The starting design was a 112-residue nanobody modelled against a lipocalin-like domain-containing protein from Aspergillaceae, with all three CDRs and part of the framework touching the target. Every structure and binding outcome here is a prediction, with no experimental measurement behind it.

Target sequence: MGSQHDIEQALLGSWSLLEFRSQLQDGGEMFPMGKGARGIINYNPNGRMSVQLQPAVIKKVKETVNDLLAYTGRYSVETKSDGSVMVKHHLELCSWPEEDGSYQSRKVELFENQLVLSSPAPLNVEGIAQRIVLRWQKIE

Starting nanobody: EVQLVESGGGLVQAGGSLRLSCVASGITFYSWLLAWYRQPPGNERDWVATIAGSFTNYADSVKGRFTVSRDNAKNTLYLQMNSLEPEDTATYYCWDYNKDIWGQGTLVTVSS

Modelled complex:
């Protein structure tokens, strides 16, 4: 694992969503937003980020603005005492207005040209790292 | 500060129905993406259903029997569970994606 500075530098740029998955008890995978969910997340050098996230399109369902999560805000990176790296998103403007001013924390893992953002530590179950995982591919 | 509180669990015979509720306490609000998970006795937490905007999706084991919905005016997430089977026995949890917070759970026991 590189230094915190190295991780911050590696985050910079644009990423497209490869999958949004939930890990099953038996090691299988479920796709809570459907296979084919789409997304783009951007991390900028000025400390700002943006994301667009959309569930898989169902052929007979009309698309609406309510089927897209889009937000902009700030981010910061933090290394925990156990060595894990977190990114915090401070949502300043969200397509779902109830999210304005809220915070998200996600565990960060980087592999070559892929970024994995996942749920932080569990409340009371050791399977937290296996519950929700978003895997992203570097665009640039 | 912010809590999710599930309710509506209980003992029910196979074939019966229950409606679970999840209410967010505090000053705000529902996130765009909410989900239900369940933890059967002695097992890990499994995904059950998701609502994201108007989009809904379900685990195969509950598809056609469970319906997730929400009432934004009441800040409440629902899970309507029909045609319950003993295999549905579990503690049910709601989850808020953006805040990454969980409720404390509500126990559903389905007797044969």

Numbering runs sequentially along each chain, not by an antibody scheme, and all mutations belong to the nanobody. In CDR1, W32 nestled among target M33, P55, D67, L68, L69 and W96. In CDR2, S54 hydrogen-bonded to target D67, and F55 rested against target M33 and P55. In CDR3, Y97 lay against target F20 and R106, while N98 hydrogen-bonded to target E99 and Q104. This design was the first parent sequence.

## Candidate 1: S31H, Y97R, N98W

The predicted effect of S31H, Y97R and N98W on affinity was strongly detrimental. No reliable pose emerged, so the new contacts were unknown. The mutations replaced both S31 and N98, hydrogen-bond partners of target E99, and put a positive charge where Y97 had met the positive target R106. Any of these could have mattered.

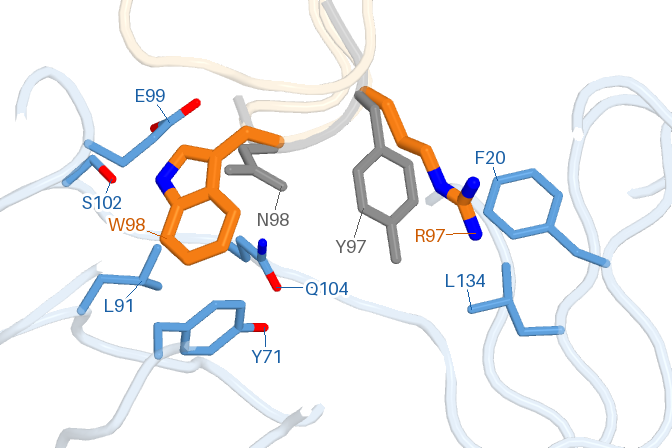
N98W and Y97R laid onto the parent's pose near target F20, E99 and Q104, with old side chains gray, new ones orange and target residues blue. In every panel, a dashed line is a polar contact in that particular model; the text counts only contacts that most of the models share.

## Candidate 2: W32L, L33F, N57I

Much weaker binding was computed for W32L, L33F and N57I, again without a trustworthy pose. Leucine probably could not fill the broad site that W32 had occupied. However, L33 also grew bulkier beside target F20, and isoleucine lacked the amide with which N57 could bond to the target F31 backbone.

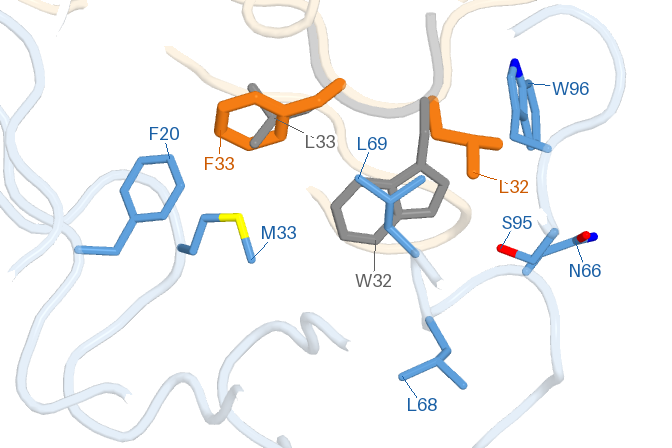
W32L and L33F laid onto the parent's pose, with target F20, M33, L69 and W96.

## Candidate 3: G53K, S54I, D100R

Taken together, G53K, S54I and D100R appeared to strongly disfavor binding in the model, which found no dependable placement. S54I removed a hydroxyl from beside target D67, G53K added bulk next door, and D100R reversed the charge near target S119 and P120. Their effects could not be separated.

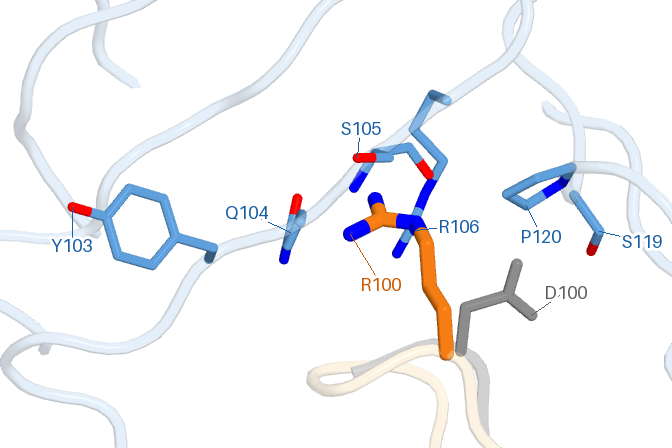
D100R laid onto the parent's pose, with target R106, S119 and P120.

## Candidate 4: F29H, G53S, N98Y

For F29H, G53S and N98Y, the expected effect on affinity was severely detrimental, and the pose was uncertain. F29 and G53 had only grazed the target, whereas N98 had bonded to target E99 and Q104. Without new contacts to inspect, the cause remained open.

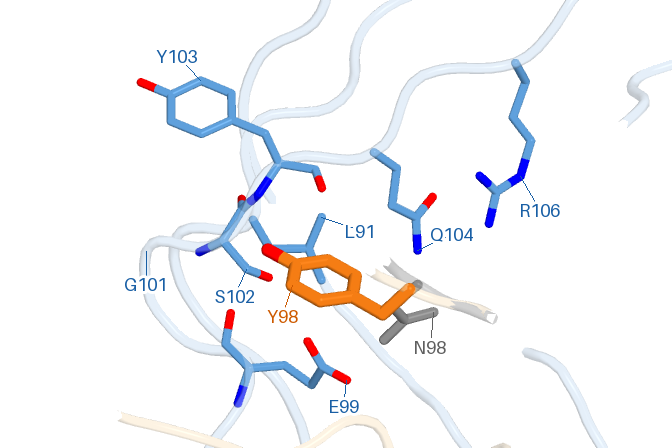
N98Y laid onto the parent's pose, with target L91, E99 and Q104.

## Candidate 5: Y30L, N98F, D100E

Y30L, N98F and D100E were computed to give much tighter binding, and the nanobody shifted its pose. Where Y30 had made only glancing contact, L30 formed a backbone hydrogen bond to target W96. F98 exchanged the asparagine's polar contacts for packing against target L69, and the longer E100 moved from target S119 and P120 to I132. Y97 now lay against target P32 and I132.

Added hydrophobic contact may have outweighed the lost hydrogen bonds, though no single mutation could be credited. All three were carried into the new parent sequence.

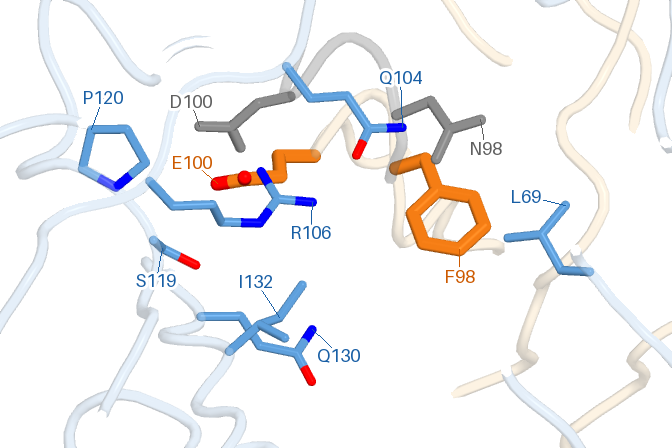
N98F and D100E, with target L69, S119, P120 and I132.

## Candidate 6: F29M, Y97P

As a pair, F29M and Y97P were predicted to disfavor binding. M29 kept contact with target E98 and added W96 and P97, but left E99. Proline at binder position 97 lost target P32 and only brushed I132, suggesting that the tyrosine ring had supplied useful packing. The parent sequence stayed.

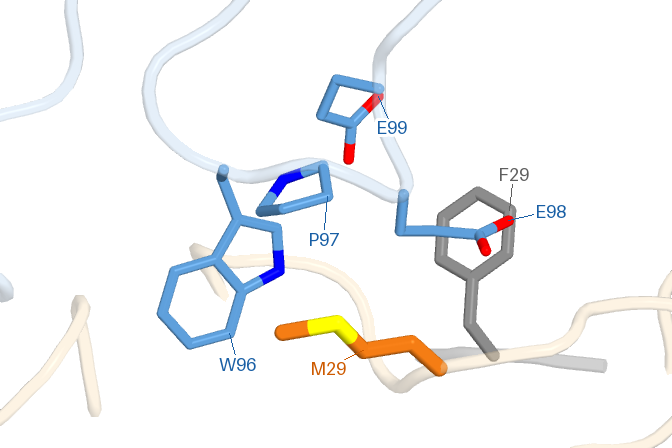
F29M, with target W96, P97, E98 and E99.

## Candidate 7: G53M, Y97L

The modelled effect of G53M and Y97L on affinity was detrimental. Unlike glycine, M53 pressed against target N66 and W96 and made a backbone hydrogen bond to D67. Yet L97 lost target P32 and scarcely reached I132, so hydrophobicity alone seemed a poor substitute for the ring.

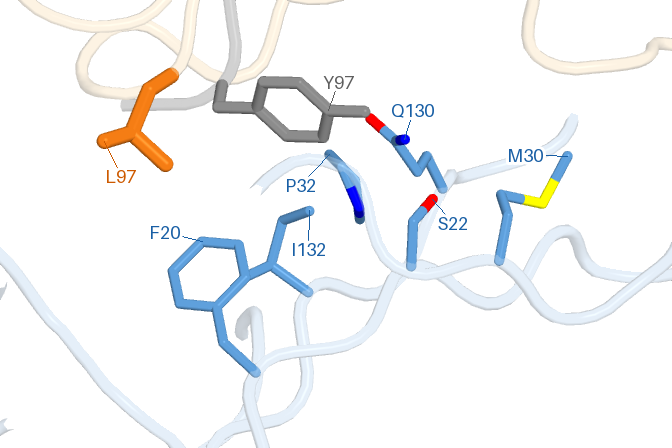
Y97L, with target F20, P32 and I132.

## Candidate 8: Y97F, E100D

Computation gave far weaker binding for Y97F with E100D. The pose moved, and F97 left target P32 to sit against F20, R106, I132 and L134. The shorter D100 lost target I132, while framework Y37 lost target L24 and Q130. This partly resembled the starting arrangement, hinting that glutamate's reach helped hold the newer one.

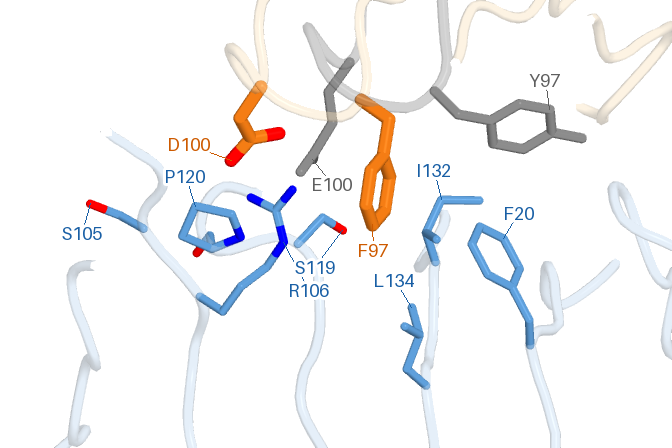
Y97F and E100D, with target F20, R106, S119 and I132.

## Candidate 9: G53Q, Y97S

In combination, G53Q and Y97S appeared to disfavor binding in the prediction. Q53 gained the same target contacts as M53 had, but S97 made no lasting contact, and W32 lost its bond to the target N66 backbone. Serine was probably too small to span target P32 and I132.

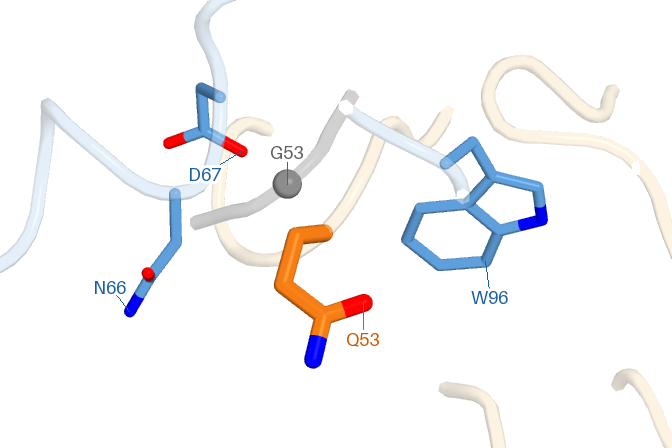
G53Q, with target N66, D67 and W96.

## Candidate 10: F98Y, K99Q, E100I

F98Y, K99Q and E100I had a detrimental effect on predicted affinity. Y98 moved off target L69 toward L91 and Q104, perhaps because its hydroxyl suited the nonpolar site poorly. I100 traded target I132 for a backbone hydrogen bond with L123. Binder position 99 was peripheral before and after.

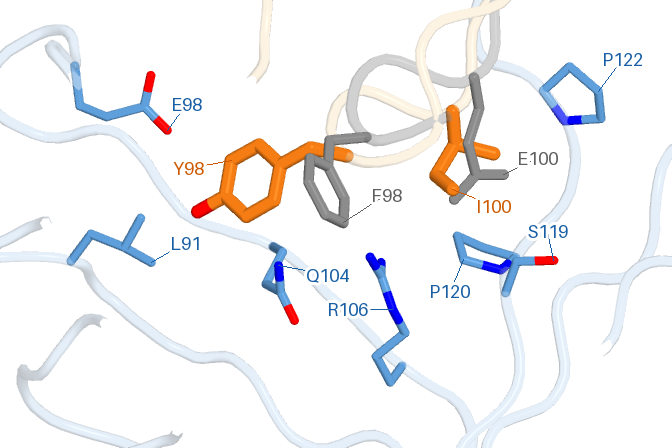
E100I and F98Y, with target L91, Q104, S119 and P120.

## Candidate 11: F29Y, Y97F

Tighter binding was computed for F29Y with Y97F. Y29 retained the packing against target E98 and E99 and added a hydrogen bond to E99, a natural partner for its hydroxyl. F97 kept target P32 and I132 and gained M30, a greasy patch suited to a ring without a hydroxyl.

Y97F had also been in candidate 8, so the predicted loss there probably came from E100D or from that pairing. F29Y and Y97F both joined the parent sequence.

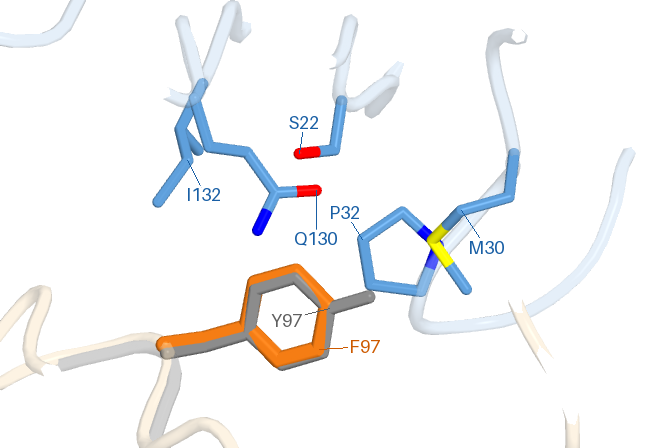
Y97F, with target M30, P32 and I132.

## Candidate 12: S31M, G53A, E100D

Together, S31M, G53A and E100D were modelled as strongly disfavoring binding. M31 lost the serine's hydrogen bond to target E99, while A53 gained contact with target N66, D67 and W96. E100 had bonded to target S119 and reached I132, but D100 only rested against S119. As in candidate 8, aspartate here accompanied a shifted pose.

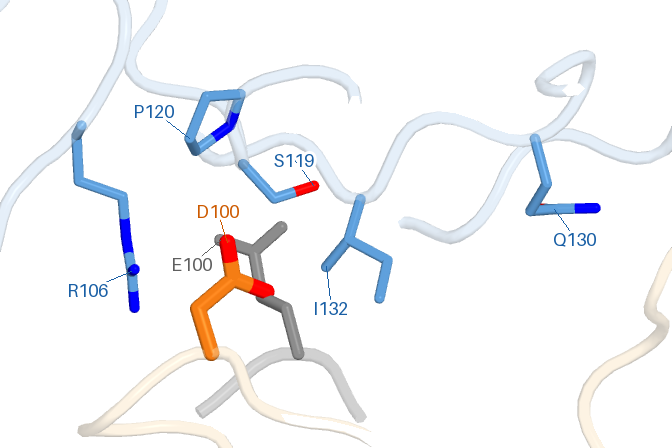
E100D, with target S119, P120 and I132.

## Candidate 13: L30V, G53K

The computed effect of L30V and G53K on affinity was strongly detrimental. V30 touched target W96 and E98 but lacked L30's backbone hydrogen bond to W96. K53 filled space beside target N66 and W96, while W32 lost target P55 and L33 lost target P32. A side chain at binder position 53 may have nudged neighboring residues out of place.

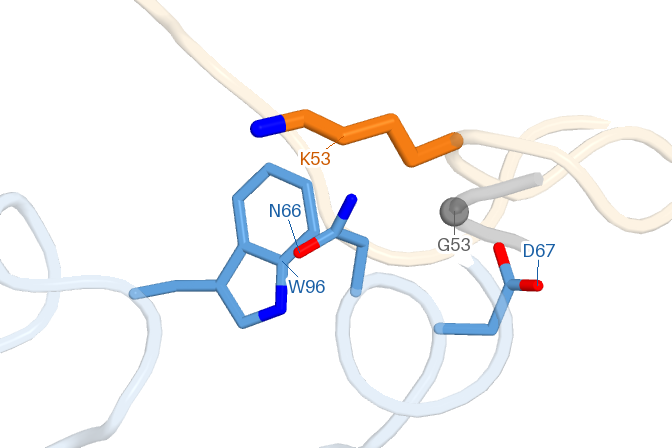
G53K, with target N66, D67 and W96.

## Candidate 14: Y29F, L33M

Y29F with L33M was computed to bind more weakly. Methionine at binder position 33 kept the leucine's partners, target F20, P32 and M33. F29 still lay against target E98 and E99 but lost the hydrogen bond to E99. That pointed to the tyrosine hydroxyl, although a cost from L33M could not be excluded.

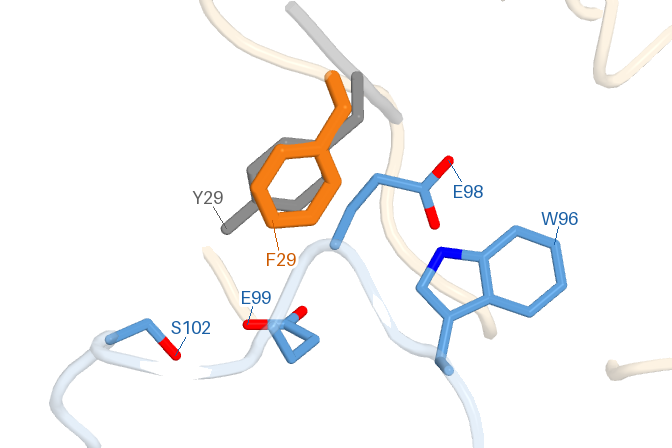
Y29F, with target W96, E98 and E99.

## Candidate 15: S54F, F55M, F97S

As a set, S54F, F55M and F97S appeared to strongly disfavor binding in the model, and the pose changed. F54 gave up the serine's hydrogen bonds to target D67 for contact with N66 and W96. M55 kept target P55 but lost M33 and I58, and S97 left the phenylalanine's patch uncovered. Polar anchoring and aromatic packing were thus lost together.

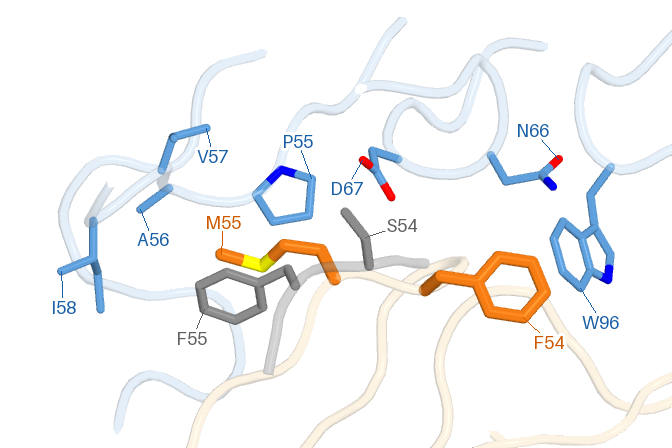
F55M and S54F, with target P55, I58, D67 and W96.

## Candidate 16: L30G, A52G

The expected effect of L30G and A52G on affinity was detrimental. G30's backbone bonded to target E98 instead of W96, and neighboring Y29 lost its bond to target E99. Binder position 52 stayed marginal. The glycines may have loosened their loops.

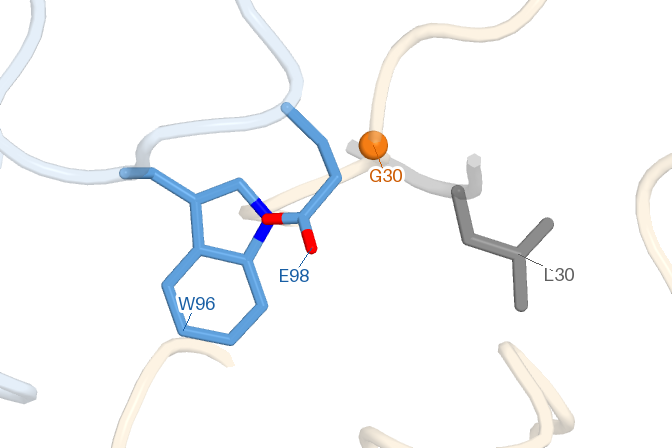
L30G, with the parent laid onto the new pose beside target W96 and E98.

## Candidate 17: S31N, L33F, A52N

Weaker binding was computed for S31N, L33F and A52N. F33 added target W96 to the leucine's contacts, and N52, like alanine, only skimmed the surface. N31 traded the hydrogen bond to target E99 for contact with W96 and a backbone bond to E98. Y29 lost target E98 and E99, which probably outweighed the gains.

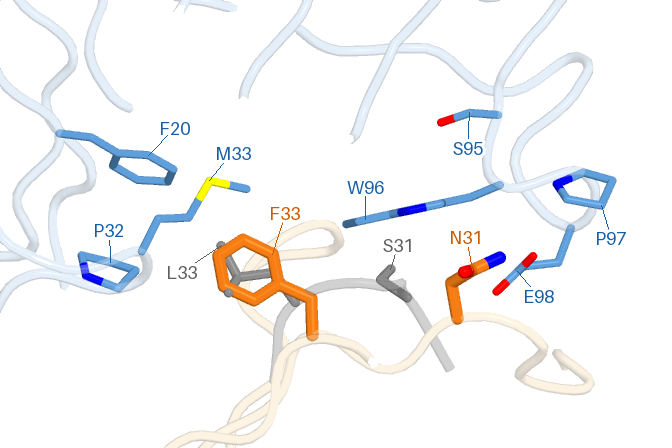
L33F and S31N, with target F20, P32, W96 and E98.

## The resulting design

Candidate 11 was the best overall, carrying F29Y, Y30L, Y97F, N98F and D100E. It was predicted to bind far better than the start, with a confidently modelled interface.

Final nanobody: EVQLVESGGGLVQAGGSLRLSCVASGITYLSWLLAWYRQPPGNERDWVATIAGSFTNYADSVKGRFTVSRDNAKNTLYLQMNSLEPEDTATYYCWDFFKEIWGQGTLVTVSS

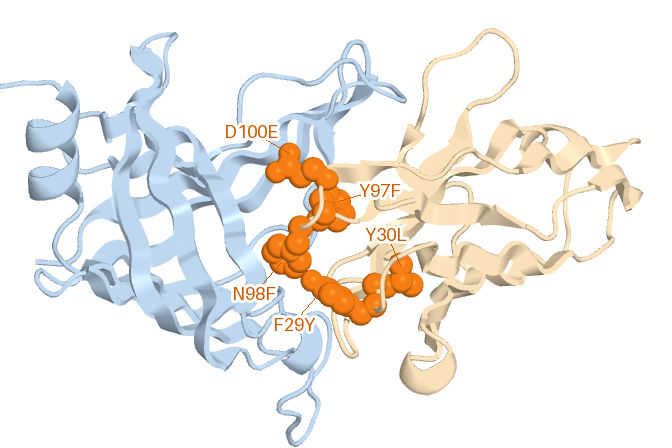
The final complex, with the target pale blue, the nanobody pale orange and side chains differing from the start as orange spheres.

In CDR1, the predictions favored hydroxyl-bearing Y29 and S31 facing target E99, and L30 with its backbone bond to target W96. They kept the large W32 among target M33, P55, L69 and W96, and L33 against target F20 and P32. In CDR2, they favored a small, polar S54 at target D67 and an aromatic F55 against target M33, P55 and I58.

In CDR3, they favored phenylalanine at 97, over target M30, P32 and I132, and at 98, against target L69. Position 100 appeared to need glutamate's length to reach both target S119 and I132. Framework Y37, R45 and W102, never mutated, extended the interface around target L24.

The predictions argued against nonaromatic residues at binder position 97, aspartate at 100, and loss of the hydrogen bonds to target D67 or at binder positions 29 and 31. Every candidate replacing G53 also fared worse, even when it added contacts. Because mutations always came in groups, these preferences remained inferences.